Scientist: A proline sits on a helix of the target, offering a nonpolar ring and no backbone NH. It is part of the site where a 66-residue minibinder meets a bacterial cytochrome c domain-containing protein.

The target sequence is: MRLAVGALLLPSVVLAQGDPAKGKDLYAKHCAGCHGLSGKGDGPAAAAISPKPTDFSNKGYMAGLKDQYLFDLVQKGGAAMGKSPLIIPFGKKLKDGEIRDVNAYVRSLGR

The starting binder is: QDDDEEDEAMRRAAEAQIKVLKKAMKKPAKEYKSGSGKKRRKLMNLMIFAIKSIENIKQDMKEAEQ

Backbone model:
């Protein structure tokens, strides 16, 4: 008799938040060509894309997007997610932590 | 078999981005020839950024094939 095992507290599901400082260089390398260094959808490719790349500085719009959705979009790419086929699937190039770092940086671009 | 689909999806998206980056440089390159001063420098920096983006994409594709 007795409580041989204490309460098994399931840890709260905490999506490991990425480090935006680590994400900055990854963003500049992989995302800024379309989205711009400030994330305003004004990268060098934007002139040839219709509709224009997402403006990440729009915090209201970005707040409506779930972290898991953004993670999946970067990992699996736009075509697999039914979105722009220009979004490269980075699942084989970036580790999961690096994808979270990039997305943390993207979130930091909101006003 | 899933790896083959991921590799092809990456290649297809990378090639599409390269095409878009090259297309996006056409107008700046034309304006660069007729521009002067600060406008030429801004156009040059934009084209350098686009070229570096293309180089990064090509390098990513090369590394994924290893």
């Amino acid at each position: 008799m007795r409580l041989a095992v204490g309460a098994l507290l399931l840890p709260s599901v905490v999506l490991a938040q990425g480090d935006p400082a680590k994400g900055k260089d990854l963003y500049a390398k992989h995302c800024a060509g379309c989205h711009g260094l400030s994330g305003k959808g004004d990268g060098p490719a934007a002139a040839a894309i219709s509709p224009k790349p997402t403006d990440f500085s729009n915090k209201g719009y970005m707040a409506g997007l779930k972290d898991q959705y953004l993670f999946d979009l970067v990992q699996k790419g736009g075509a697999a997610m039914g979105k722009s086929p220009l979004i490269i699937p980075f699942g084989k190039k970036l580790k999961d932590g690096e994808i979270r770092d990039v997305n943390a940086y993207v979130r930091s671009l909101g006003r | 078999q899933d790896d083959d689909e991921e590799d092809e999806a990456m290649r297809r998206a990378a090639e599409a981005q390269i095409k878009v980056l090259k297309k996006a440089m056409k107008k700046p390159a034309k304006e660069y020839k007729s521009g002067s001063g600060k406008k030429r420098r801004k156009l040059m920096n934009l084209m350098i950024f686009a070229i570096k983006s293309i180089e990064n994409i090509k390098q990513d594709m090369k590394e994924a094939e290893q």

What surrounds that proline?

Colleague: It is the target's P44, followed by A45, A47, A48 and I49. The site also includes a helical stretch from K29 to C34, and a loop carrying P85, L86, I88, P89, K92 and K93. The binder lays two helices across this surface. All structures and outcomes here are computed, not measured. Each variant is compared with the parent sequence, meaning the best design so far.

Scientist: With the binder edits A13→D and A50→Y, does it become less sticky toward the target?

Colleague: Yes, it is predicted to be far less sticky, with no reliable pose. In the parent, A13 on helix 1 rests against the target's I88, and A50 on helix 2 against P44. A charge beside isoleucine or a large ring in an alanine's space could each be responsible.

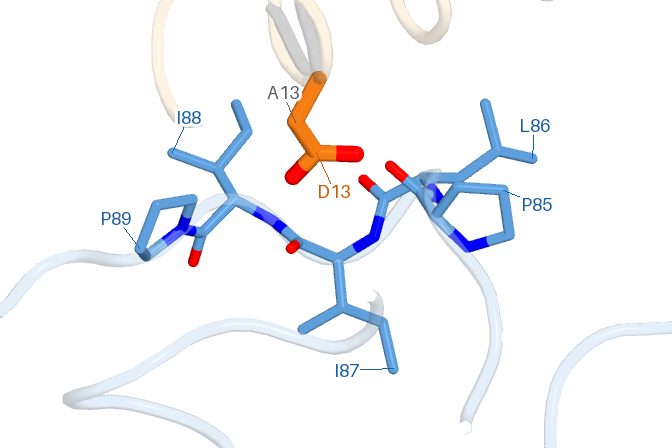
A13→D laid onto the parent's pose near target P85 to P89, with the old side chain gray, the new one orange and target residues blue. These views use one predicted model apiece and draw its polar contacts as dashes; the text goes by what most predictions agree on, which may be fewer bonds.

Scientist: I'm worried A14→V might wreck binding. Should I be?

Colleague: Somewhat, as binding is predicted to worsen. On helix 1, A14 only grazes the target's I88, while valine presses against it. The added contact doesn't explain the loss, though β-branched valine does suit a helix less well than alanine.

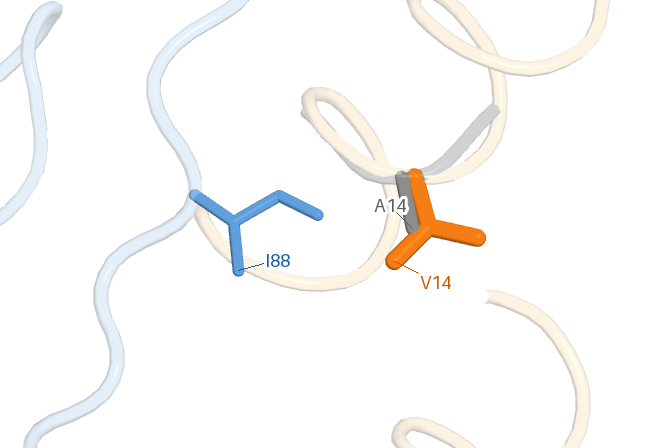
A14→V beside target I88.

Scientist: True or false: E6→N, A16→V and A50→L together make a weaker binder.

Colleague: True, it is predicted to be far weaker, and its placement becomes uncertain. The parent's E6 and A16, on helix 1, just brush the target's K92 and L86, respectively. Leucine again enlarges position 50 against P44, so crowding is plausible, but the edits can't be separated.

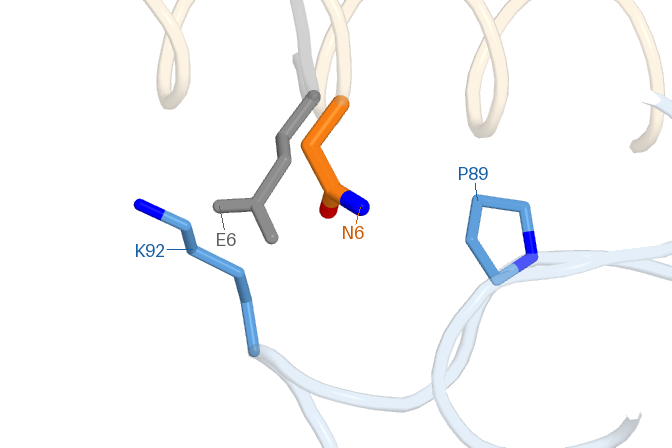
E6→N near target P89 and K92.

Scientist: Pick the right word for the V20→M variant's binding: stronger or weaker?

Colleague: Weaker, by prediction. V20 on helix 1 nestles among the target's A45, A48, I49 and L86. Methionine keeps A48 and L86 but loses A45 and I49, although the binder's A13 now reaches L86. A compact, branched side chain seems to fit this hollow better than a long one.

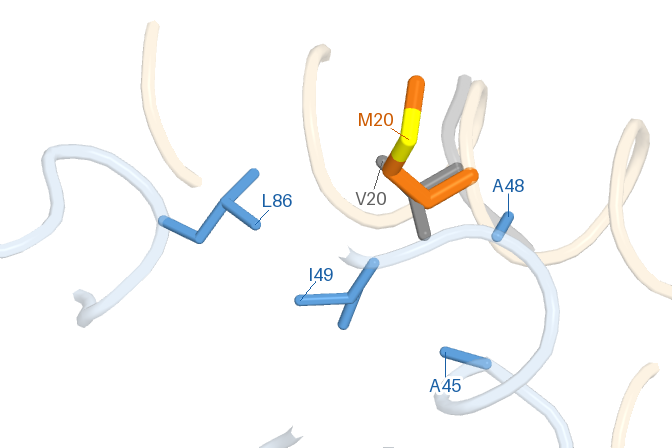
V20→M among target A45, A48, I49 and L86.

Scientist: With A50→E and E63→R, both on helix 2, does the binder become less sticky?

Colleague: Yes, much less in the prediction, which finds no dependable pose. The parent's E63 forms a salt bridge with the target's K93, which arginine would tend to repel. Glutamate at 50 also brings a charge to the nonpolar P44 contact. Either could hurt.

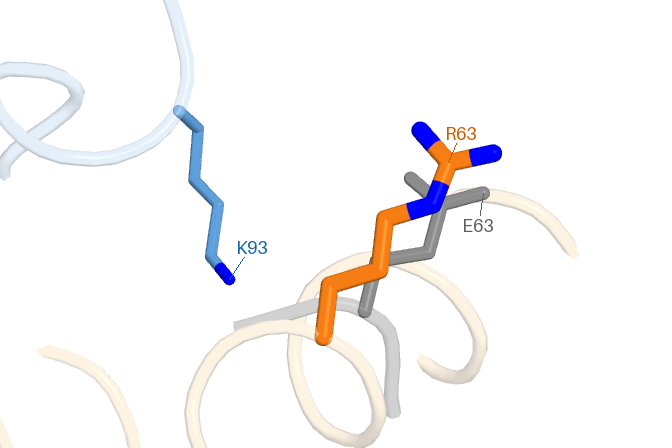
E63→R beside target K93.

Scientist: Should I worry that M10→F and V20→T might wreck binding?

Colleague: No, they are expected to enhance it, and both enter the parent sequence. On helix 1, F10 covers the target's I88 and P89 as methionine does, but with a more rigid side chain. T20 has valine's branched shape and keeps A48, I49 and L86, though not A45. The binder's M25 also gains contact with P44. Neither edit can take the credit alone.

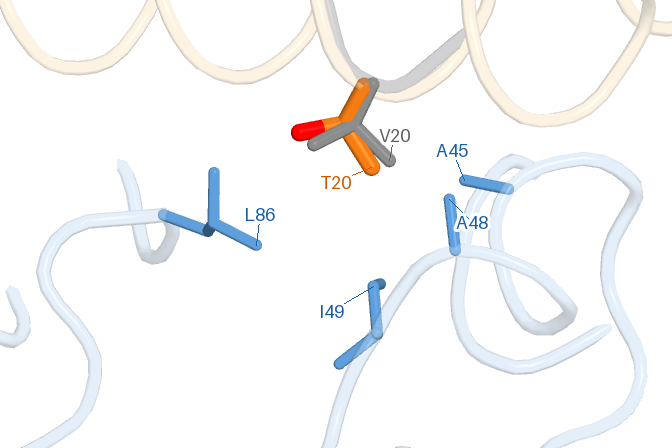
V20→T among target A45, A48, I49 and L86.

Scientist: True or false: A9→W with Q17→V weakens binding.

Colleague: True, the modelled binding is weaker. Both sit on helix 1, where W9 hardly reaches the target's P89, just like alanine. V17 still lies against L86 and I88 but cannot make glutamine's hydrogen bond to the L86 backbone. That may be the cost, despite a new hydrogen bond from the binder's N56 to the target's K29 backbone.

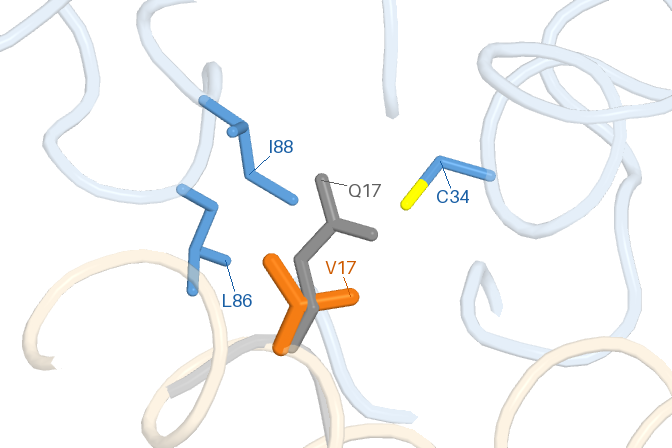
Q17→V near target C34, L86 and I88.

Scientist: And M25→K: stronger or weaker?

Colleague: Far weaker, the prediction says, with no trustworthy pose. In this parent, M25 on helix 1 leans on the target's P44. Lysine is similarly long but ends in a charge, which probably suits that nonpolar spot poorly.

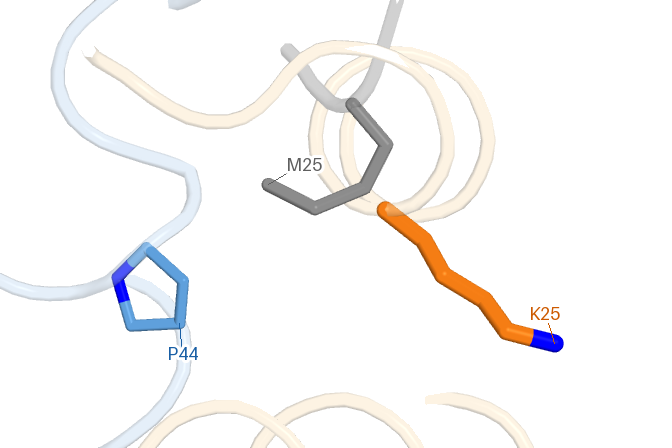
M25→K beside target P44.

Scientist: Do A9→M and A14→Y make the binder less sticky?

Colleague: Yes, far less as computed, and the pose is again unresolved. These helix 1 alanines only skim the target, A9 at P89 and A14 at I88. A light contact need not mean spare room, although which enlargement matters is unclear.

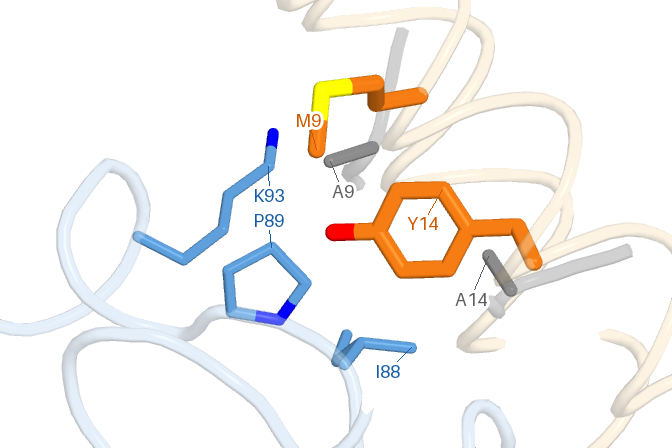
A14→Y and A9→M near target I88, P89 and K93.

Scientist: I'm worried about combining D3→V, A24→Q and F49→Y. Should I be?

Colleague: Yes, binding is predicted to worsen sharply, leaving no convincing pose. The parent's D3, near the N-terminus, forms a salt bridge with the target's K92, which valine cannot do. A24 on helix 1 sits against A45, and F49 on helix 2 against A32, L37 and P44. Both gain polar groups at nonpolar contacts, so each edit is a suspect.

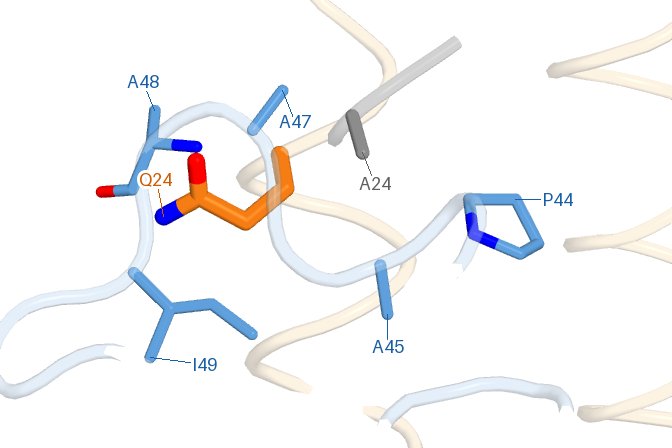
A24→Q near target P44, A45, A47, A48 and I49.

Scientist: True or false: L21→F makes a weaker binder.

Colleague: False, it is predicted to be stronger, and F21 is carried forward. Leucine on helix 1 touches the target's P44 and A45, whereas phenylalanine touches G33 and A45. The binder's F49 also reaches G33. Glycine has no side chain, so it may leave a flat patch for a ring to cover. The gain comes despite the binder's D60 losing its hydrogen bond to the target's H30.

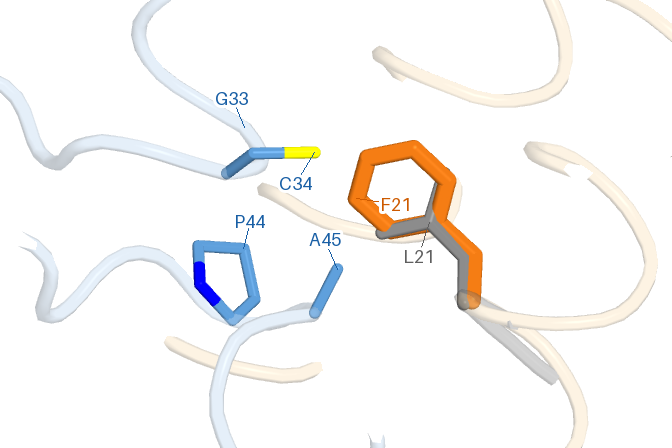
L21→F near target G33, C34, P44 and A45.

Scientist: Stronger or weaker with A14→S and A16→M?

Colleague: Stronger in the model, so both join the parent. S14 stays small and still just grazes the target's I88. Further along helix 1, A16 hardly reaches L86, while M16 lies across both P85 and L86. That extra nonpolar coverage is the likelier cause, though it isn't isolated.

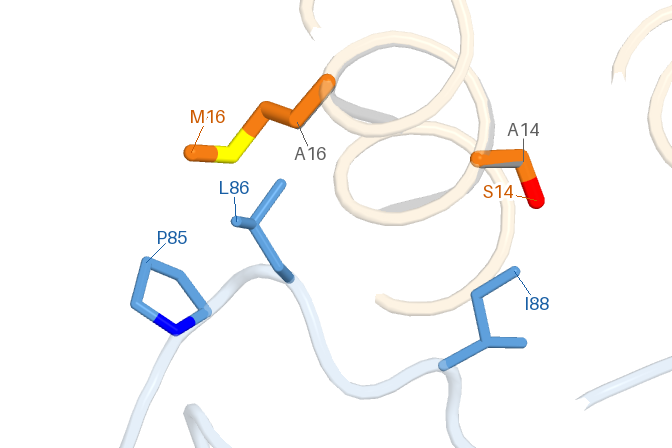
A16→M and A14→S near target P85, L86 and I88.

Scientist: With D2→S, P28→F and F49→L, does the binder become less sticky?

Colleague: No, it is predicted to become stickier, and all three are kept. Position 2, in the N-terminal loop, makes no lasting target contact either way. Neither does P28 on helix 1, but F28 settles on the target's P44 and A47. On helix 2, L49 keeps A32, G33 and P44 while giving up L37.

Elsewhere, the binder's K27 gains a hydrogen bond to the A47 backbone and T20 regains A45, while A24 loses A45 and M25 loses P44. Aromatic rings pair well with proline, so F28 may be taking over from M25, but the credit belongs to the set.

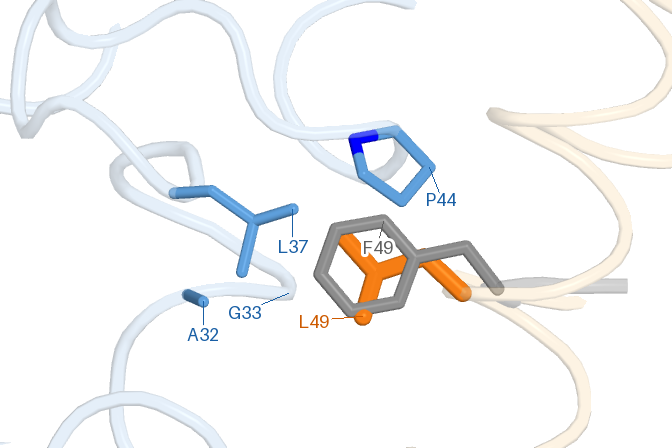
F49→L near target A32, G33, L37 and P44.

Scientist: Might K23→D and I57→Y wreck binding?

Colleague: They might, since the predicted drop is large. K23 on helix 1 rests on the target's A48, which the shorter aspartate scarcely reaches. On helix 2, Y57 turns a faint I88 contact into a firm one and hydrogen-bonds to the H30 backbone, while the binder's F10 picks up P89. Losing lysine's long carbon chain may matter, but the contacts don't account for so large a fall.

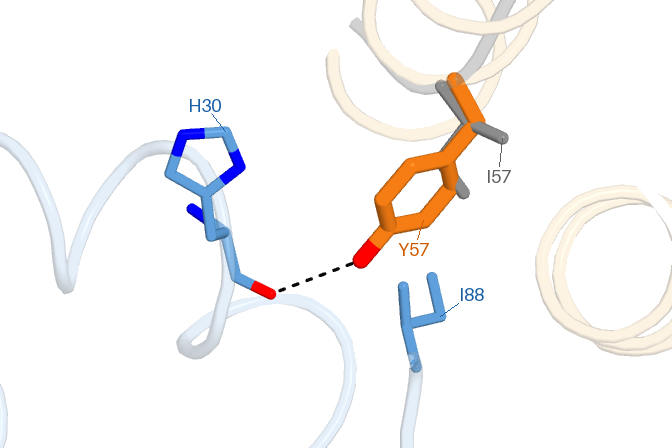
I57→Y near target H30 and I88.

Scientist: True or false: E6→D, A9→S and Q17→H, all on helix 1, weaken binding.

Colleague: True, and the computed loss is large. Yet D6 still touches the target's K92, S9 still skims P89, and H17 keeps both the L86 backbone hydrogen bond and the contacts with L86 and I88. The contacts offer no explanation. All three replacements favor a helix less than the originals, which might contribute.

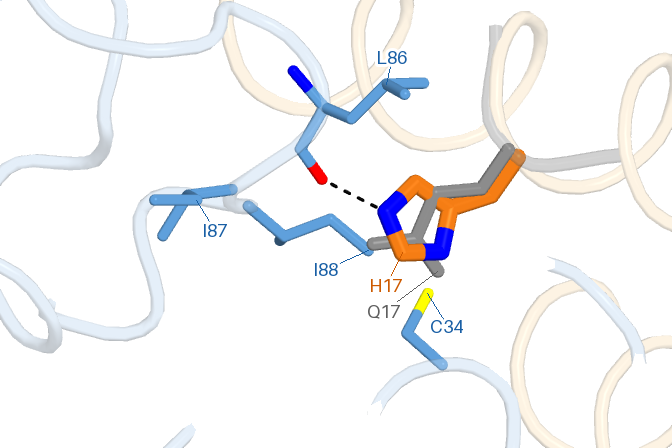
Q17→H near target C34, L86, I87 and I88.

Scientist: Pick the word for S14→Q with K23→Q: stronger or weaker?

Colleague: Weaker, as modelled. Q14 touches the target's I88 as lightly as serine does, and Q23 loses most of lysine's contact with A48. The binder's F10 gains P89 and K93, but Q17 no longer packs against L86, apart from any hydrogen bonding. This fits a preference for a small residue at 14 and lysine at 23, without separating the two.

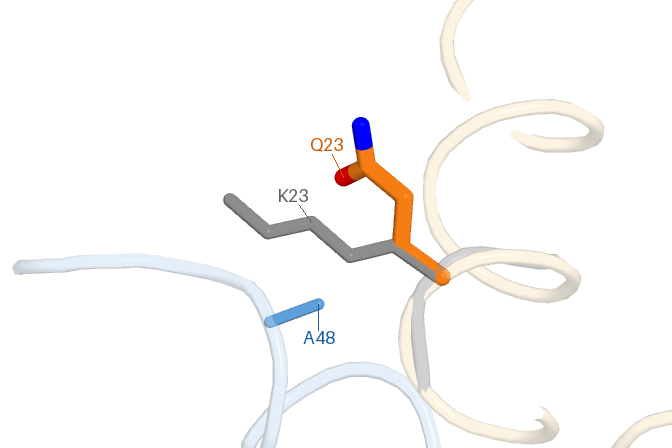
K23→Q beside target A48.

Scientist: Is the variant with M16→F and A50→I less sticky?

Colleague: Yes, it is expected to be. F16 keeps the target's P85 and L86, and I50 keeps P44, so a larger residue at 50 can still permit a pose. However, the binder's T20 loses A45, F21 loses the P44 contact it has in this parent, and L49 loses A32. The added bulk may be nudging the helices off the surface.

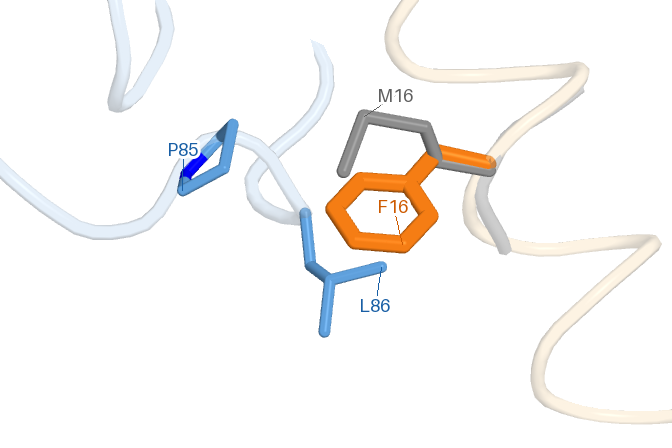
M16→F beside target P85 and L86.

Scientist: Should I worry about F10→L with F28→L?

Colleague: Yes, binding is predicted to worsen. F10 sits firmly on the target's I88, while L10 only brushes I88 and P89. L28 retains P44 and A47, but the binder's T20 loses A48. Leucine may be too small to replace at least one of these helix 1 rings.

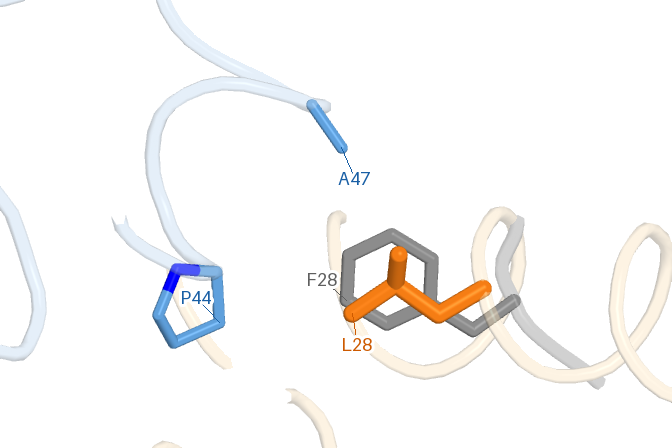
F28→L beside target P44 and A47.

Scientist: Which design comes out best overall?

Colleague: The one carrying D2→S, M10→F, A14→S, A16→M, V20→T, L21→F, P28→F and F49→L. It is predicted to bind far better than the start, with a confidently modelled interface.

Its sequence is: QSDDEEDEAFRRASEMQIKTFKKAMKKFAKEYKSGSGKKRRKLMNLMILAIKSIENIKQDMKEAEQ

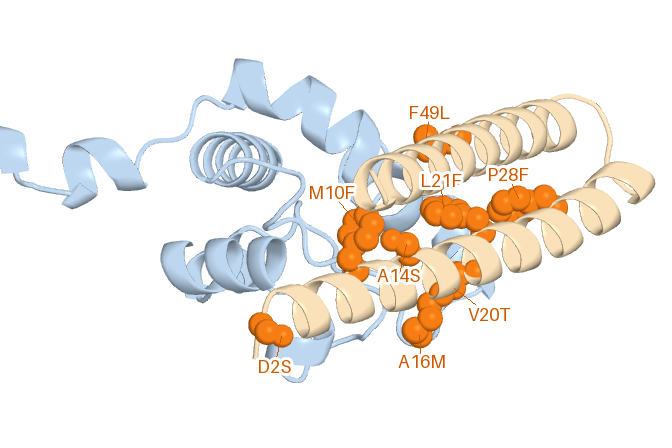
The whole final complex, with the target pale blue, the binder pale orange and side chains that differ from the start as orange spheres.

Scientist: So what does this target want from a binder?

Colleague: The predictions favor nonpolar cover over two patches. Around the target's G33 and P44 to A48, that means rings at binder positions 21 and 28, leucines at 46 and 49, and alanine at 50. Along P85 to I88, it means phenylalanine at 10, alanine at 13 and methionine at 16. Between the patches, position 20 suits a compact, branched residue.

Polar contacts frame that core in the favored design. The binder's Q17, K27 and N56 hydrogen-bond to the target backbone at L86, A47 and K29, respectively. D3 and D7 pair with the target's K92, and D60 and E63 with K93.

The predictions argue against enlarging positions 9, 14 or 50, lengthening 20, shortening the lysine at 23, putting new charges beside P44 or I88, or removing the acids facing the target's lysines. Most of these preferences rest on combined edits, so the firmest are the isolated ones: phenylalanine over leucine at 21, valine over methionine at 20, alanine over valine at 14, and methionine over lysine at 25.